The surface covered by this nanobody lies on a DUF3887 domain-containing protein from Prevotellaceae. It takes in one face of a helix, the loop leading into that helix, and part of the neighboring strands.

Target sequence: MKKSIFLSSVFLSLLLISCGQKHDAEKLISNFLDNNLVDNDIREKTFSDIDSTFYINDSIVNAMRTNARTNRLVKKEAQYGTEKVSGKLLFMSVKYRKNDGTMQKFTFYMDPELEEIVAFKQDAI

Starting nanobody: DVQLVESGGGSVQAGGSLRLSCAASGKTFSIKAVGWFRQAPGKEREGVAAGLTSSGSTYYADSVKGRFTVSLDNAENTVYLQMNSLKPEDTALYYCAATELAVLDTRPLDIYDYWGQGTQVTVSS

Computed backbone of the complex, before any changes:
């Protein structure tokens, strides 16, 4: 059996896993935006690749959640996952254009199992 | 919508002093913390100091504590890094960076959305 056939099969399997994880993160972010964002008339979104970090702790999560509330980016009843961070978070950014023509960019932080949004921040464009 | 410009870098002999400036312009009212970072050749960028714009609370890395001082001039929208008792190990490209989060943690670089271009500090023996 040729080694090139084996390597191609492994490469294809890794691509499918990566697409599934990215798709799950995009769906999680899109649902959060639809349910919790004050201005949620969003028709076209561009997502980054998914990545991970160990440097986002409880204090930073609380700061992100507070900032989103005080700047009225989210509804009063916005629902997040746990604020207790035990290690790795996954993150992805989303960029979109609002109806008034301005751009928005957010970075979302999610648990490693991609079950809940932990926090997000507004990014510079 | 926020621009940062560093100045004050240069060459000094060990034991000397330099004062770096970080001038902010644009929508500076949204900035809640400013950090100072440095990157030496072949090393990763590291945080050295930070300050909250509202309270003036500060953080210093152990390697610079007692030698470096962060101060803010709200009237000039400028943050300073006073560097005393400089050592050859302080040689690096120094950056200021700003965040809309009220945190002093300098480890997660990705929470800092606004960065200056950097100013070189060179300390000779």
């Amino acid at each position: 059996m040729k080694k090139s056939i084996f390597l191609s099969s492994v490469f294809l399997s890794l691509l499918l896993i990566s697409c599934g994880q990215k798709h799950d993160a995009e769906k999680l972010i899109s649902n959060f935006l639809d349910n919790n964002l004050v201005d949620n008339d969003i028709r076209e979104k561009t997502f980054s690749d998914i990545d991970s970090t160990f440097y986002i702790n409880d204090s930073i999560v609380n700061a992100m959640r507070t900032n989103a509330r005080t700047n009225r980016l989210v509804k009063k009843e916005a629902q997040y996952g746990t604020e207790k961070v035990s290690g790795k978070l996954l993150f992805m950014s989303v960029k979109y254009r609002k109806n008034d023509g301005t751009m928005q960019k957010f970075t979302f932080y999610m648990d490693p199992e991609l079950e809940e949004i932990v926090a997000f921040k507004q990014d510079a464009i | 919508d926020v621009q940062l410009v560093e100045s004050g870098g240069g060459s000094v002999q060990a034991g000397g002093s330099l004062r770096l400036s970080c001038a902010a312009s644009g929508k500076t009212f949204s900035i809640k913390a400013v950090g100072w970072f440095r990157q030496a050749p072949g090393k990763e960028r590291e945080g050295v100091a930070a300050g909250l714009t509202s309270s003036g609370s500060t953080y210093y890395a152990d390697s610079v504590k007692g030698r470096f001082t962060v101060s803010l001039d709200n009237a000039e929208n400028t943050v300073y890094l006073q560097m005393n008792s400089l050592k050859p190990e302080d040689t690096a490209l120094y950056y200021c960076a700003a965040t809309e989060l009220a945190v002093l943690d300098t480890r997660p670089l990705d929470i800092y959305d606004y960065w200056g271009q950097g100013t070189q500090v060179t300390v000779s023996s």

Residues are numbered sequentially along each chain, without an antibody numbering scheme. The binder meets the target through its third complementarity-determining region (CDR3), where all the substitutions below lie. Its Leu101, Val103 and Asp105 rest on the helix, Arg107 and Pro108 meet the loop, and Asp110, Asp113 and Tyr114 face the strands and the end of the target chain. All structures, and all judgments of whether binding rises, falls or holds, are computed rather than measured. Each variant is compared with the working design, the best one so far.

## Aspartate 113 to tryptophan

The predicted effect of changing aspartate 113 to tryptophan is strongly negative. Asp113 forms a salt bridge with the target's Lys121, although it also sits near the like charge of Asp123 on the target. Tryptophan can make no salt bridge, which may explain the loss, but the variant cannot be placed reliably on the target, so its contacts are unknown.

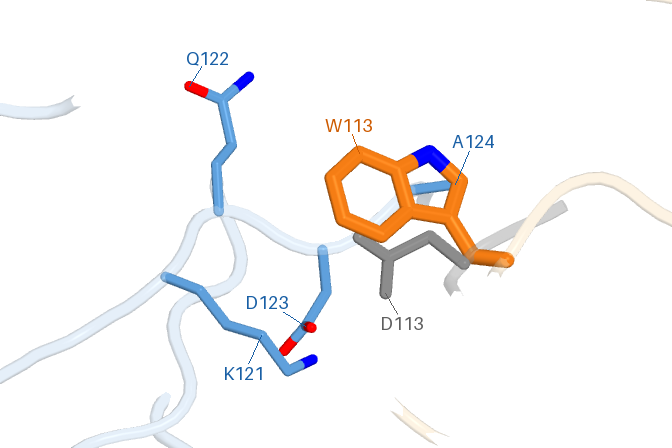
Aspartate 113 to tryptophan, with the old side chain in gray, the new one in orange, and target residues Lys121 through Ala124 in blue. Each close-up shows one of several predicted models, with close polar atoms joined by dashes; the discussion ignores those that don't recur across predictions.

## Leucine 101 to methionine

Changing leucine 101 to methionine is predicted to impair binding severely. Leu101 lies against Ala63, Met64 and Asn67 of the target helix, whereas the variant yields no trustworthy complex. Both side chains are hydrophobic, so the branched shape of leucine may matter here.

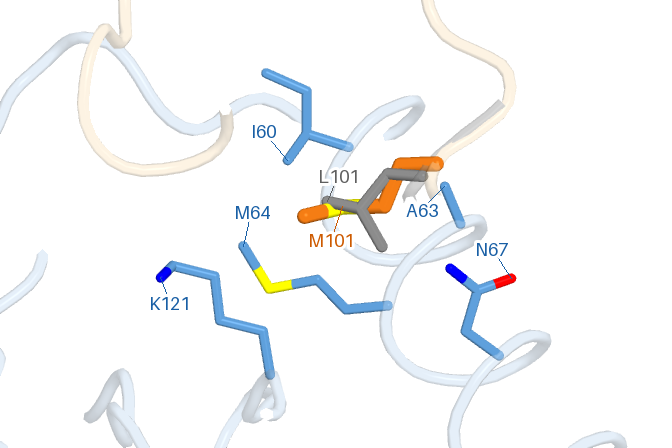
Leucine 101 to methionine, beside the target's Ala63, Met64 and Asn67.

## Arginine 107 to tryptophan

In the arginine 107 to tryptophan variant, the modelled association with the target is far weaker than in the working design. Arg107 rests against Tyr55 in the target loop. An indole ring could in principle stack on a tyrosine, but no dependable arrangement emerges, perhaps because the ring is too bulky for this spot.

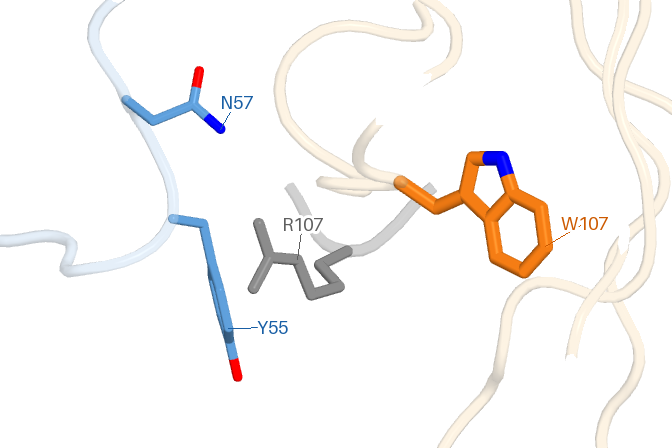
Arginine 107 to tryptophan, with the target's Tyr55 and Asn57.

## Aspartate 110 to isoleucine

If aspartate 110 is changed to isoleucine, the nanobody is expected to bind about equally well. Aspartate makes a hydrogen bond to the target's Tyr109 and a backbone hydrogen bond to its Lys121. Isoleucine gives these up and touches the target's Phe91, so nonpolar packing apparently offsets the lost polar contacts. The working design keeps aspartate.

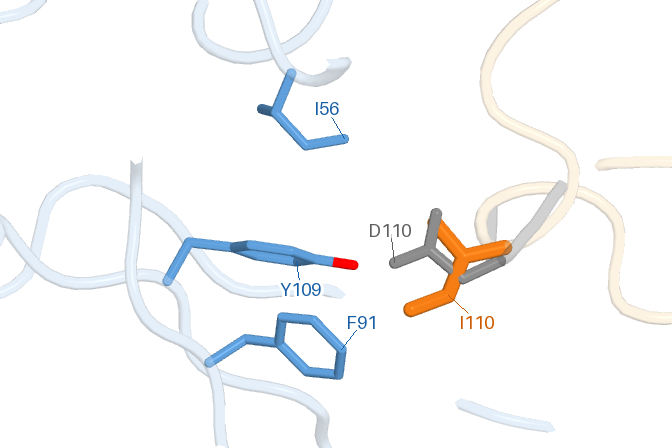
Aspartate 110 to isoleucine, near the target's Ile56, Phe91 and Tyr109.

## Aspartate 105 to leucine

With aspartate 105 changed to leucine, predicted binding drops sharply. Asp105 lies against the target's Ile60, seemingly a natural partner for leucine, yet the variant finds no convincing position. Aspartate often stabilizes turns and might help shape CDR3, but the contacts alone do not explain the result.

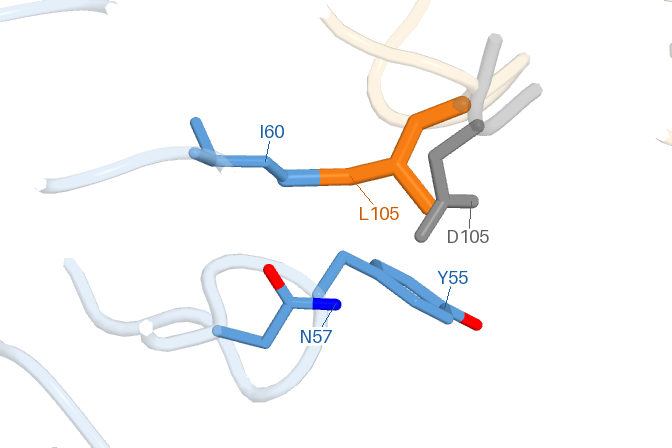
Aspartate 105 to leucine, with the target's Tyr55, Asn57 and Ile60.

## Tyrosine 114 to phenylalanine

The computed effect of changing tyrosine 114 to phenylalanine is roughly neutral. Either ring rests on the target's Ala124, which suggests that the hydroxyl group contributes little. Tyrosine is retained.

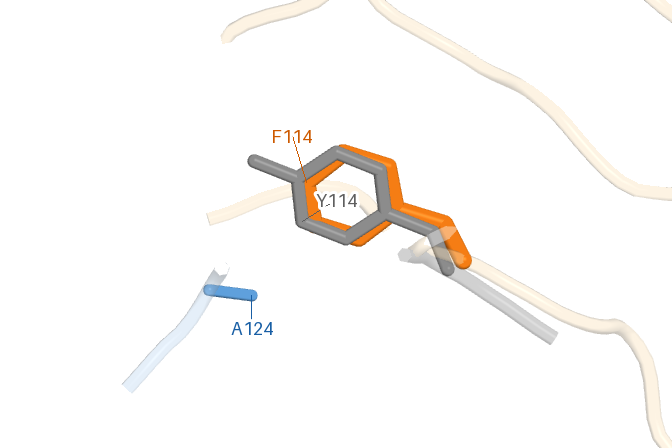
Tyrosine 114 to phenylalanine, next to the target's Ala124.

## Proline 108 to alanine

Changing proline 108 to alanine is predicted to improve binding. Proline touches the target's Tyr55 and Ile60, while alanine keeps only the contact with Tyr55, so added packing cannot account for the gain. Removing the proline ring may instead let the CDR3 backbone settle more comfortably. Ala108 enters the working design.

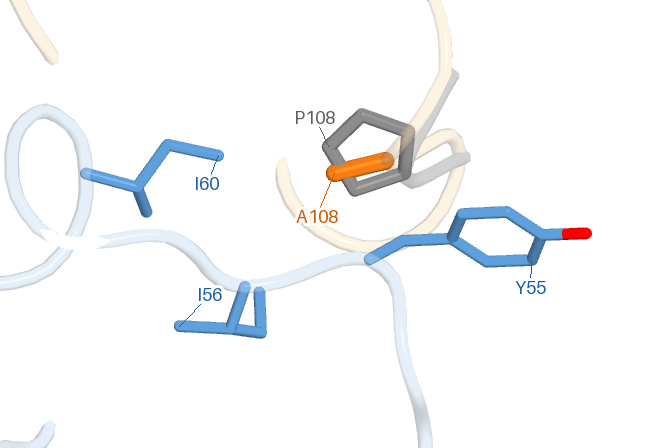
Proline 108 to alanine, beside the target's Tyr55, Ile56 and Ile60.

## Valine 103 to methionine

In the valine 103 to methionine variant, computed binding is much weaker than in the working design. Val103 sits against Ile60 of the target helix, and with methionine the placement of the binder becomes uncertain. A longer side chain may not fit where compact valine does.

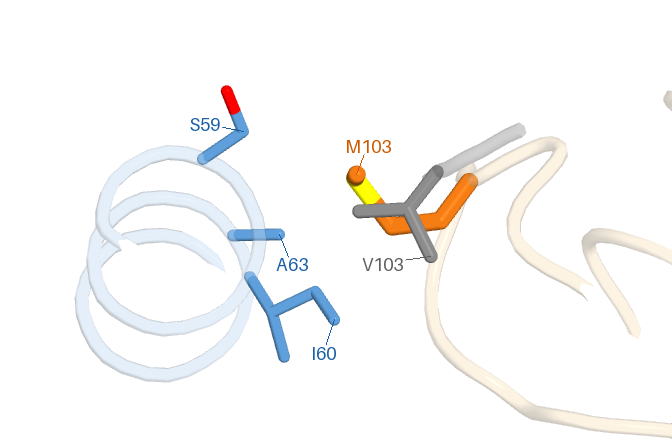
Valine 103 to methionine, with the target's Ser59, Ile60 and Ala63.

## Aspartate 110 to methionine

If aspartate 110 is changed to methionine, the nanobody is expected to bind better. In the current working design, Asp110 offers only its backbone hydrogen bond to the target's Lys121. Methionine trades this for packing against the target's Thr53, Ile56, Phe91 and Tyr109, and the binder's Leu101 gains a contact with Lys121.

The long, flexible side chain seems to reach across a largely nonpolar patch where isoleucine meets only Phe91. That comparison is imperfect, because the isoleucine variant still has Pro108. Met110 joins Ala108 in the working design.

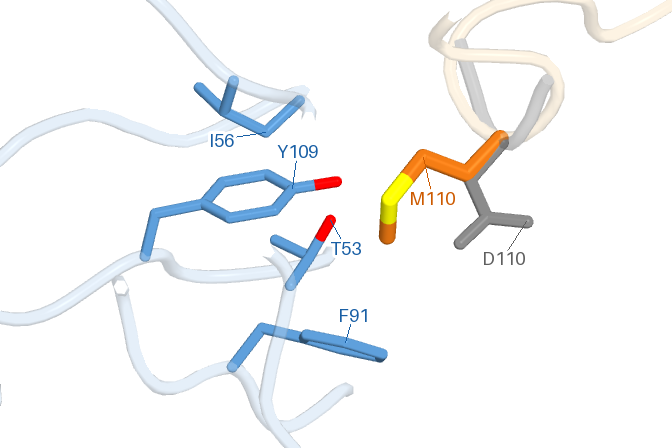
Aspartate 110 to methionine, among the target's Thr53, Ile56, Phe91 and Tyr109.

## Aspartate 113 to tryptophan, revisited

When aspartate 113 is changed to tryptophan alongside Ala108 and Met110, predicted binding again falls steeply. Asp113 still pairs with the target's Lys121, and the variant again gives no reliable complex. The salt bridge appears to be worth any repulsion from the target's Asp123, although loss of charge cannot be separated from gain of bulk.

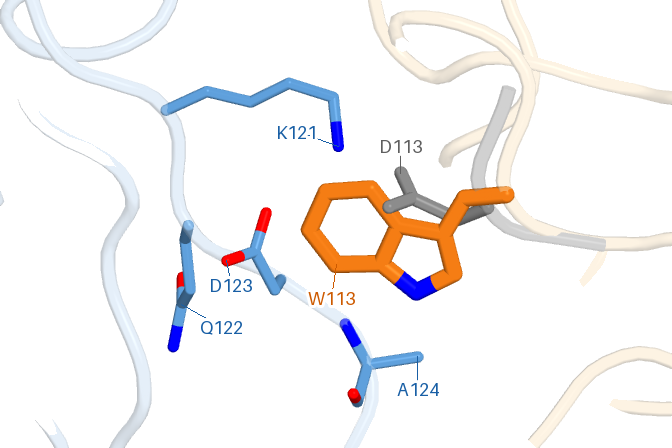
Aspartate 113 to tryptophan, laid onto the earlier design's pose, with target residues Lys121 through Ala124.

## Aspartate 105 to methionine

The modelled effect of changing aspartate 105 to methionine is strongly negative. Aspartate touches the target's Ile60, but the variant's structure is too uncertain to show what methionine does. Since branched and unbranched hydrophobic residues both fare badly, the small size or polarity of aspartate is probably important.

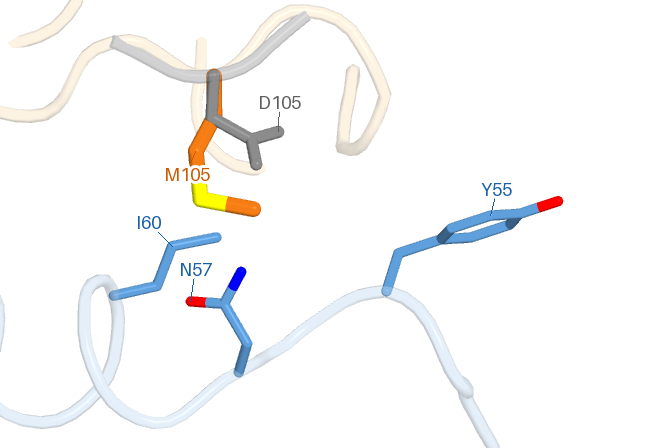
Aspartate 105 to methionine, superimposed on the earlier design's pose, near the target's Tyr55, Asn57 and Ile60.

## Valine 103 to tyrosine

Changing valine 103 to tyrosine is predicted to impair binding greatly. Tyrosine keeps valine's contact with the target's Ile60, and adds packing against its Ser59 and a hydrogen bond to its Asn57. Elsewhere, however, the binder's Leu101 parts from the target's Lys121, and the binder's Asp105 from Ile60. The large ring may displace its neighbors at a cost exceeding the local gain, consistent with the result for methionine here. Valine stays.

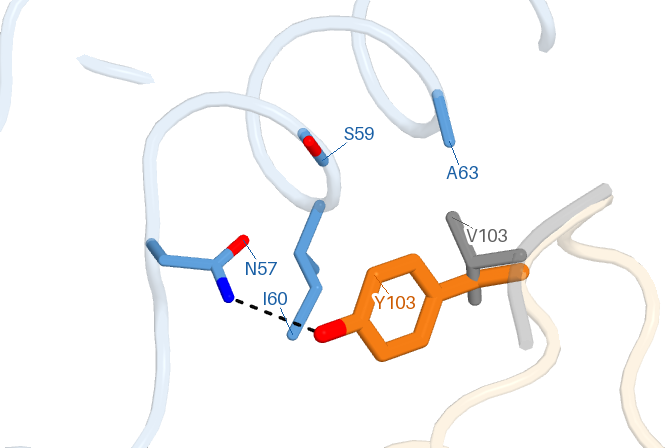
Valine 103 to tyrosine, with the target's Asn57, Ser59, Ile60 and Ala63.

## Leucine 101 to alanine

In the leucine 101 to alanine variant, the predicted hold on the target is far weaker than in the working design. Leu101 now touches the target's Ala63, Met64, Asn67 and Lys121, and with alanine no credible binding mode is found. A methyl group is presumably too small to cover this surface. Together with the methionine variant, this suggests that both size and shape count.

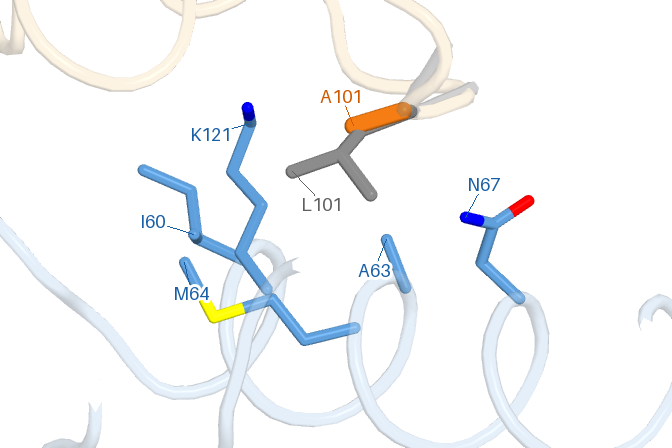
Leucine 101 to alanine, laid onto the earlier design's pose, beside the target's Ala63, Met64, Asn67 and Lys121.

## Tyrosine 114 to phenylalanine, revisited

If tyrosine 114 is changed to phenylalanine in the present working design, the nanobody is again expected to bind about as well. The contact with the target's Ala124 survives, supporting the inference that the ring suffices. The substitution is not carried forward.

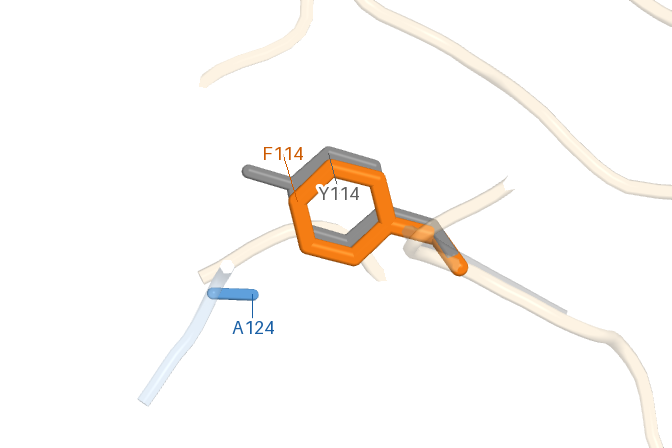
Tyrosine 114 to phenylalanine, with the target's Ala124.

## Arginine 107 to proline

With arginine 107 changed to proline, computed binding goes down. Arginine by now only grazes the target's Tyr55, as does proline, so the contacts offer no explanation. Proline may restrict the backbone unfavorably, and the working design keeps Arg107.

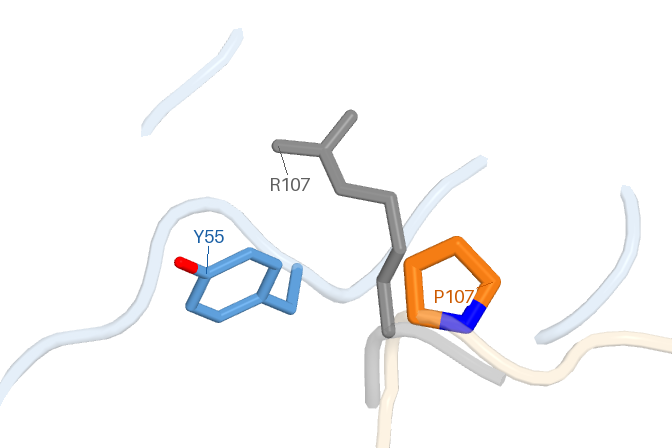
Arginine 107 to proline, next to the target's Tyr55.

## The resulting design

The best design carries proline 108 to alanine and aspartate 110 to methionine. It is predicted to bind far better than the starting nanobody, and its interface is modelled with confidence.

Final sequence: DVQLVESGGGSVQAGGSLRLSCAASGKTFSIKAVGWFRQAPGKEREGVAAGLTSSGSTYYADSVKGRFTVSLDNAENTVYLQMNSLKPEDTALYYCAATELAVLDTRALMIYDYWGQGTQVTVSS

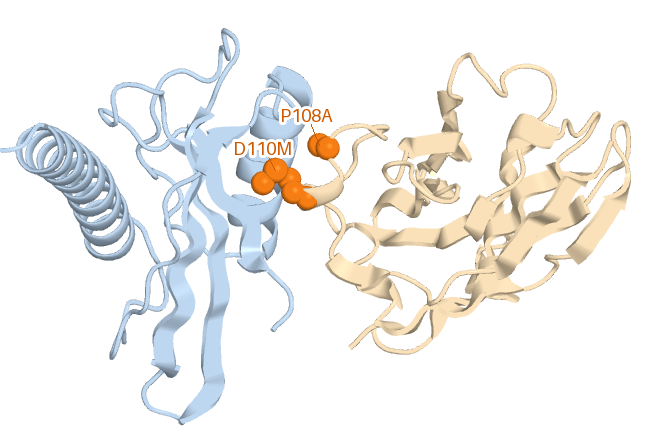
The whole final complex, with the target in pale blue, the binder in pale orange, and the substituted Ala108 and Met110 side chains as orange spheres.

Against the target helix, the predictions favor a binder with branched, hydrophobic leucine at 101, compact valine at 103 and small, polar aspartate at 105. Beside the target's Tyr55, they favor alanine over proline at binder position 108, and arginine at 107 despite its slight contact. Over the strands, they favor a long nonpolar side chain, methionine, at 110 to cover the patch around the target's Phe91 and Tyr109, and aspartate at 113 to pair with its Lys121. Either tyrosine or phenylalanine serves at 114.

The changes they disfavor are shrinking or reshaping Leu101, enlarging Val103, making Asp105 hydrophobic, placing tryptophan at 107 or 113, and having proline at 107 or 108. Among the positions tested, a larger hydrophobic side chain improves predicted binding only at 110, where the target offers a nonpolar patch within reach.